# Side-chain replacements in a minibinder against a pentacotripeptide-repeat domain

A tryptophan in a loop near the target's C-terminus marks one end of a largely helical site lined with phenylalanines and leucines. The target is the pentacotripeptide-repeat region of a PRORP domain-containing protein from Pentapetalae, and the binder has 79 residues. All structures and changes in binding described here are computed, and none is measured in the laboratory.

Target sequence: MISGLATSGDLDAARRVFEQMQTRNVVSWTAMINAYVRNERAQEAFELFQRMHLDNVRPNESTLVSLLQAFKNWEA

Starting binder: SSLMVKFIIWILEVLFKDFKPKQIKKIAKEIKEVLKENGFSDDTIEELMDKILELAEETDDEEKKKLGEKIIELFKKLE

Predicted structure:
């Protein structure tokens, strides 16, 4: 699963699984966004958020919390 | 921090449009922590949080829209 691959440090594999899905729901989008945030790739997480919006998938509370965590190590 | 503020503004626009008061209050607490961790003053944080909570308590849709616009304007001044 996307979360397991990202935890093991294989973000590229997680992204490939994500891109191979025939349908992507809020859970899969949020998992991928969180994977990028946890790997300190905040801008790519926000690009995924933009793509999520363009695909008409509404973010949930977990989505927004994940995005906000991107700023914990953000340069002031 | 300009880029961070722009992303927070985007999150707020989504939050004010699509989320319920209970959810707005929960996300506001996360925003507060982000602002604290990024060195914003307590006075600035308190002002922003007070306005977000006021929006969450407002039941009239037009007043909520006006409050949301004011909050976004305040955040834009931080850029």

Binder helix 1 lies along the target's W74, F71, F46, F49 and L64, while helix 2 meets E61, L68 and F71. Each step modifies the incumbent, the best design so far, and is compared with it.

## 1. K26R

Binder K26, in helix 2, rests against target E61. With arginine there, the design is expected to bind about as well as before, so the incumbent stays. R26 forms a salt bridge with E61, and binder F19 also reaches that glutamate. The charges are complementary, but exposed ion pairs compete with water, which may limit the return.

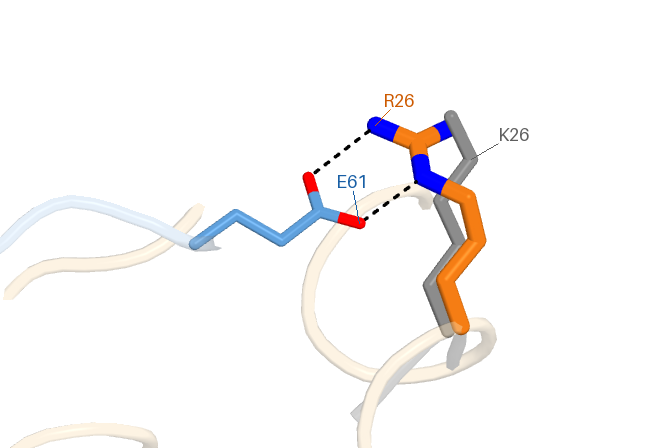
K26R is shown beside E61, with the old side chain gray, the new one orange and target residues blue. Dashes in these pictures mark polar contacts in a single prediction; the text goes by what most predictions agree on, which may be fewer bonds.

## 2. D18N

Binder D18, in helix 1, has no consistent target partner. The replacement leaves predicted binding essentially unchanged and is set aside. N18 hydrogen-bonds to target R58, but exchanging a carboxylate for a neutral amide may also sacrifice some longer-range attraction to that arginine.

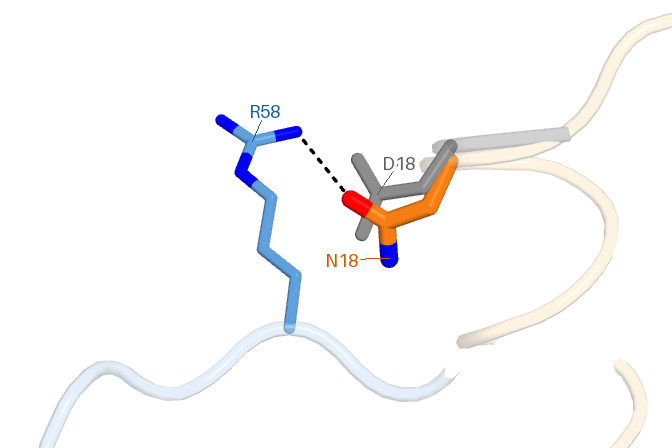
D18N is shown with target R58.

## 3. S1H

The binder's N-terminal S1 grazes target W74 and E75. The histidine variant is expected to be neither a stronger nor a weaker binder, and the incumbent stands. H1 finds no lasting partner, while binder M4 leaves target W74 and binder I8 leaves target F71. These contacts appear dispensable here.

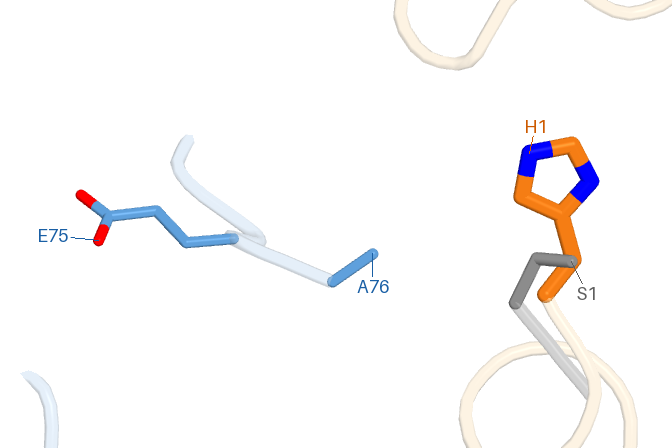
S1H is shown near target E75 and A76.

## 4. I11D, L15N and E37Q

In binder helix 1, I11 sits against target F46, L64 and L68, and L15 against L64. Binder E37, in helix 2, only brushes target K72. The combination is expected to be a far weaker binder and is discarded.

The binder shifts on the target. D11 now meets F49 and P59 and hydrogen-bonds to H53, N15 lies against R58, and Q37 still skims K72. The cost of burying a charge at position 11 is a likely cause, although the replacements are not separated.

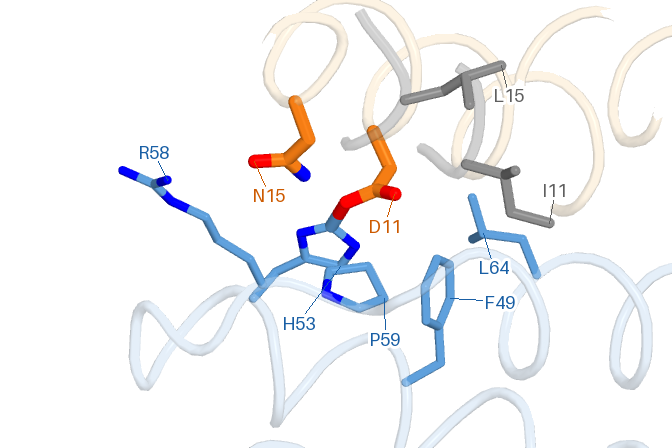
I11D and L15N are shown with target F49, H53, R58, P59 and L64, the old binder overlaid on the new pose.

## 5. L15A, D18N and K26R

Binder L15 contacts target L64, D18 has no regular partner, and K26 leans on target E61. Together, the replacements give what is expected to be a stronger binder, and it becomes the incumbent.

A15 hardly reaches L64, N18 rests against R58, and R26 makes its salt bridge with E61. Binder V14 gains L64, and binder F19 gains P59 and E61. The small alanine may let these neighbours settle closer. D18N and K26R are each neutral alone, but L15A is not tested alone, so the gain belongs to the combination.

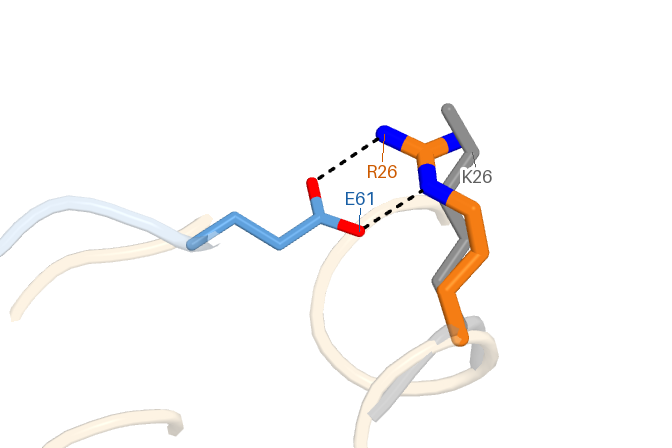
K26R is shown with target E61.

## 6. F7A, I11M and Q23Y

Binder F7, in helix 1, lies among the target aromatics F46, F71 and W74. Binder I11 contacts F46, L64, L67 and L68, and Q23, in helix 2, is at the fringe of E61. A weaker binder is expected from this set, which is dropped.

A7 keeps the same neighbours with much less surface, M11 extends to F49 and F71, and Y23 lies against E61. Binder V14 loses L64, and binder N38 loses its hydrogen bond to the F71 backbone. The wider reach of methionine may not compensate for these losses, though no single replacement can be blamed.

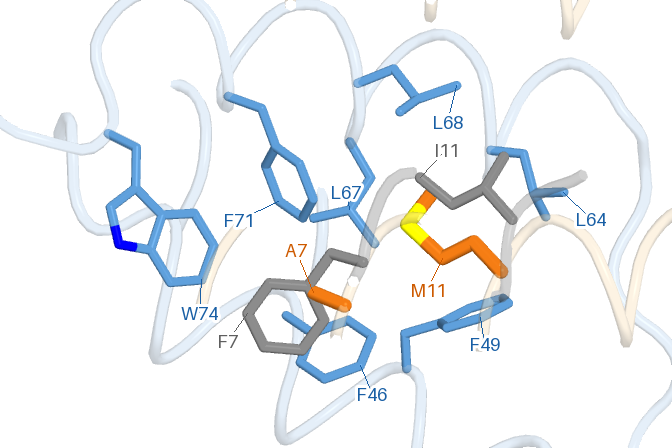
I11M and F7A are shown with target F46, F49, L64, L67, L68, F71 and W74.

## 7. V14T, A15L and F19S

Binder V14 touches target F49, P59 and L64, and A15 grazes L64. Binder F19, in the loop after helix 1, covers P59, N60, E61 and L64. This variant is expected to be a weaker binder, so the incumbent remains.

The pose moves, and none of the new side chains holds a target contact. Putting hydroxyl groups in place of nonpolar surface at 14 and 19 plausibly loosens this end of the interface, and the restored leucine may contribute.

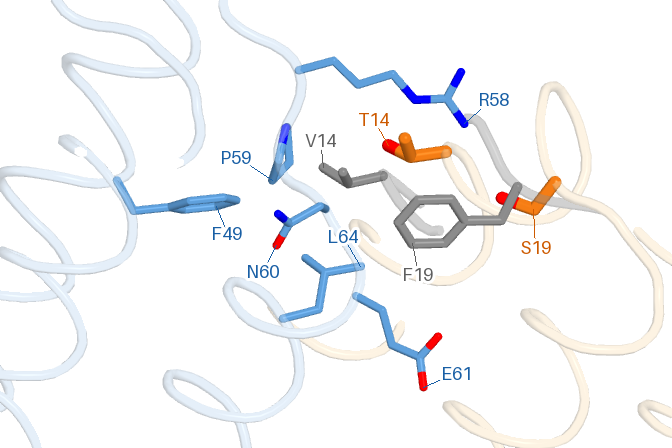
F19S and V14T are shown with target F49, R58, P59, N60, E61 and L64.

## 8. F7R

Binder F7 sits against target F46, F71 and W74. Arginine at this position is expected to make a stronger binder, and the variant takes over as incumbent.

R7 gives up W74, stays against F46 and F71, and adds a hydrogen bond to target Q43. Arginine probably suits the spot because its long stem and flat, cationic tip can lie against aromatic rings while reaching a polar partner unavailable to phenylalanine.

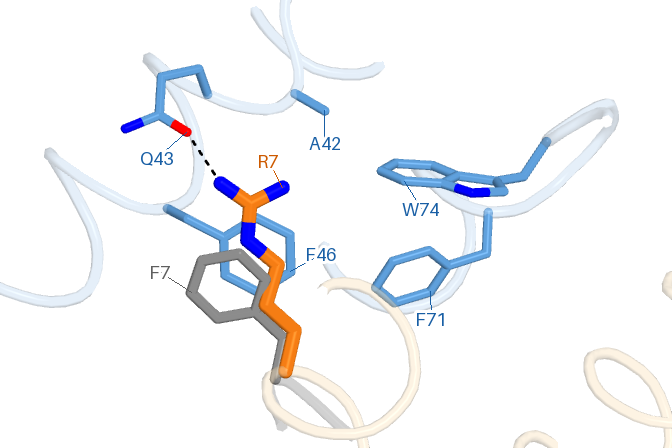
F7R is shown with target A42, Q43, F46, F71 and W74.

## 9. E30R

Binder E30, in helix 2, only skirts target V65, L68 and Q69. Reversing its charge has no appreciable effect on expected binding, and the incumbent is kept. R30 reaches V65, while binder I27 loses E61 and binder V34 loses L68, so gain and loss may cancel.

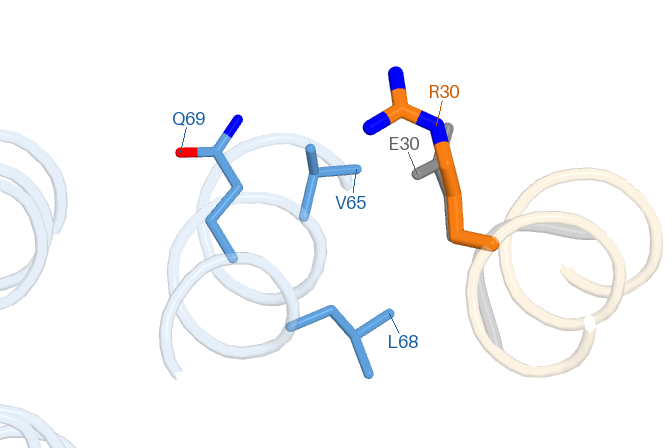
E30R is shown with target V65, L68 and Q69.

## 10. K66A

Binder K66, in helix 4, makes no sustained contact with the target. The alanine variant is expected to be an equivalent binder and is not adopted. A66 likewise touches nothing on the target, consistent with a position outside the interface.

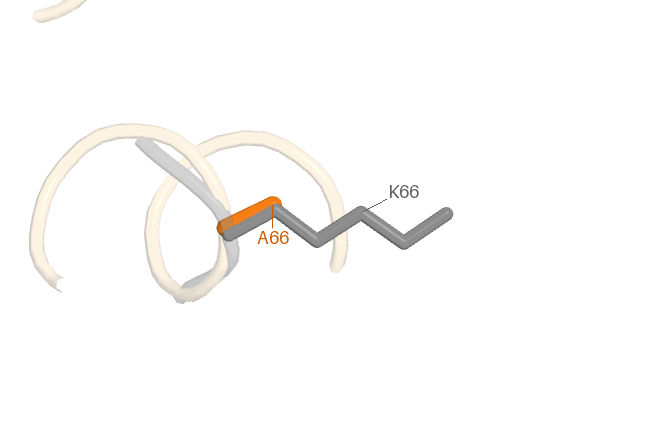
K66A is shown, with no target residue close enough to draw.

## 11. V34W

Binder V34, in helix 2, fits against target L68 and F71. With tryptophan, the design is expected to be a weaker binder, and valine stays.

W34 contacts F71 and K72 but not L68. Binder R7 and I11 gain aromatic neighbours, yet I11 loses L67, V14 loses L64, and the N38 hydrogen bond to the F71 backbone disappears. The indole seems too bulky to fit without disturbing both helices.

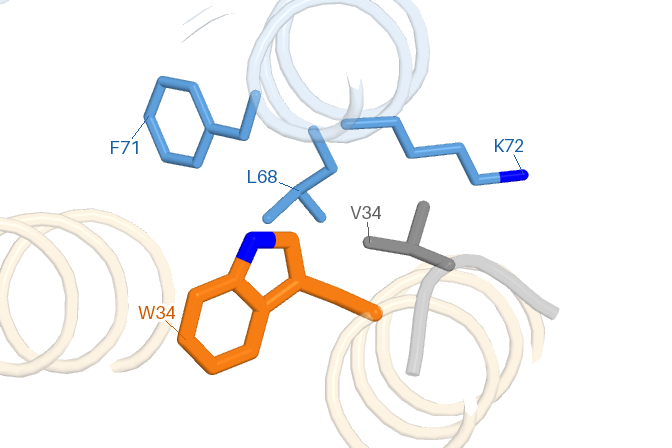
V34W is shown with target L68, F71 and K72.

## 12. S1D, I8R and N38H

Binder S1 lightly touches target W74, I8 lies against target F71, and N38 hydrogen-bonds to the backbone of that phenylalanine. The resulting design is expected to be a much weaker binder and is rejected.

No reliable bound arrangement emerges, so new contacts cannot be assigned. Altering both the side-chain and backbone contacts of F71 is a plausible cause, but the individual effects are unknown.

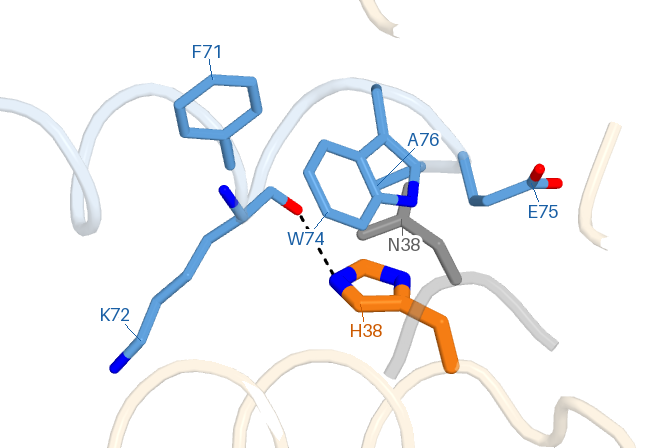
N38H is shown with target F71, K72, W74, E75 and A76.

## 13. F19L

Binder F19 spans target P59, N60, E61 and L64. Expected binding holds level with leucine, and the incumbent continues. L19 retains only N60 and E61, and binder V34 loses L68. A sizeable nonpolar side chain appears sufficient here, even without a ring.

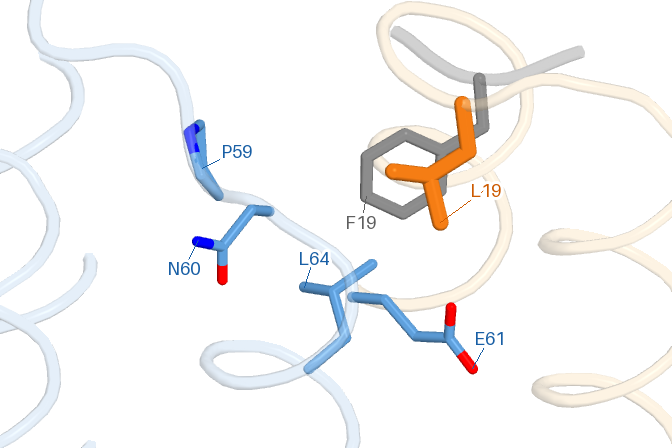
F19L is shown with target P59, N60, E61 and L64.

## 14. V14M

Binder V14 nestles against target F49, P59 and L64. Methionine is expected to give a comparable binder and is not carried forward. M14 keeps F49 and L64 and trades P59 for H53, while binder I27 loses E61. The position seems to accept extra length without profiting from it.

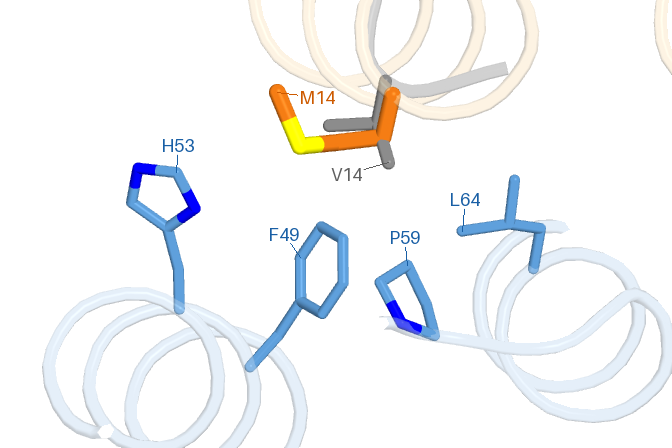
V14M is shown with target F49, H53, P59 and L64.

## 15. R7E

Binder R7 hydrogen-bonds to target Q43 and lies against F46 and F71. The glutamate variant is expected to be a weaker binder, so arginine is retained.

E7 still touches both rings, but the Q43 bond is gone, as is the contact of binder I27 with E61. A shorter, anionic side chain is probably a poor match for electron-rich ring faces. With step 8, this suggests that the benefit depends on arginine's reach and chemistry, beyond simple polarity.

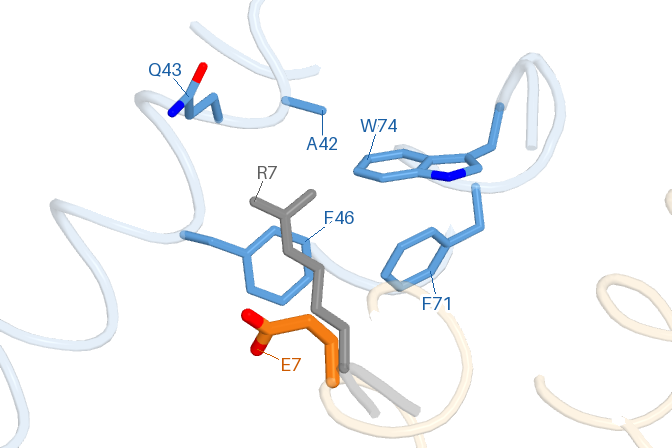
R7E is shown with target A42, Q43, F46, F71 and W74.

## 16. N18A, E30D and V34A

Binder N18 rests on target R58, E30 is marginally in touch with V65, L68 and Q69, and V34 contacts L68 and F71. Shortening them together yields what is expected to be a weaker binder, and the incumbent stands.

A18 loses R58, D30 meets L68, and A34 keeps only F71. Reduced packing at 34 and the lost R58 contact are both possible causes, and this step cannot distinguish them.

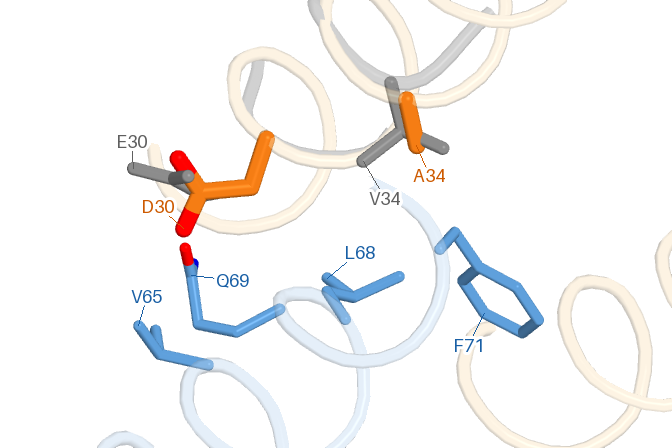
E30D and V34A are shown with target V65, L68, Q69 and F71.

## 17. E30L

Binder E30 remains on the margin of target V65, L68 and Q69. Leucine leaves the expected binding strength about where it is and is not kept. L30 settles against V65 and L68, but binder M4 loses W74, I27 loses E61 and V34 loses L68. As in step 9, contacts seem to be redistributed without net gain.

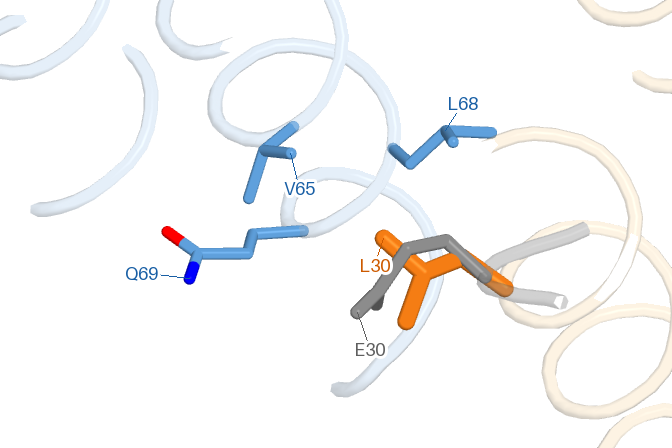
E30L is shown with target V65, L68 and Q69.

## The final design and what the target favors

The best design is the incumbent from step 8, carrying F7R, L15A, D18N and K26R. It is expected to be a far stronger binder than the starting design, and its interface is modelled with confidence.

Final binder: SSLMVKRIIWILEVAFKNFKPKQIKRIAKEIKEVLKENGFSDDTIEELMDKILELAEETDDEEKKKLGEKIIELFKKLE

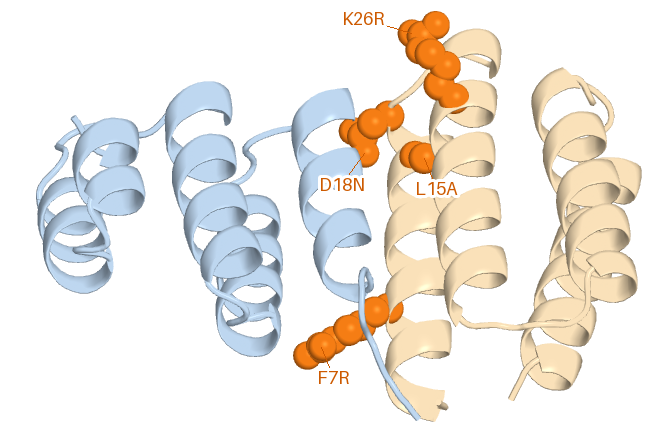
The final complex is shown with the target pale blue, the binder pale orange and side chains that differ from the start as orange spheres.

The predictions favor nonpolar coverage of target F46, F49, L64, L67, L68 and F71. Binder I11 lies at the centre, flanked by M4, I8, W10, V14, I31 and V34. Valine suits position 34, position 14 accepts valine or methionine, and position 19 accepts phenylalanine or leucine beside target N60 and E61.

Around this core, the clearest single preference is arginine at binder position 7, against the aromatic rings and bonded to target Q43. Binder N38 holds the F71 backbone in the favored designs. A15, N18 beside target R58, and R26 paired with target E61 are supported as a set. The single replacements at binder positions 1, 30 and 66 offer no predicted gain.

The predictions disfavor glutamate at 7 and tryptophan at 34. On evidence from combined replacements only, they also argue against charge at 8 or 11, small polar side chains at 14 and 19, alanine at 7 or 34, and histidine in place of N38.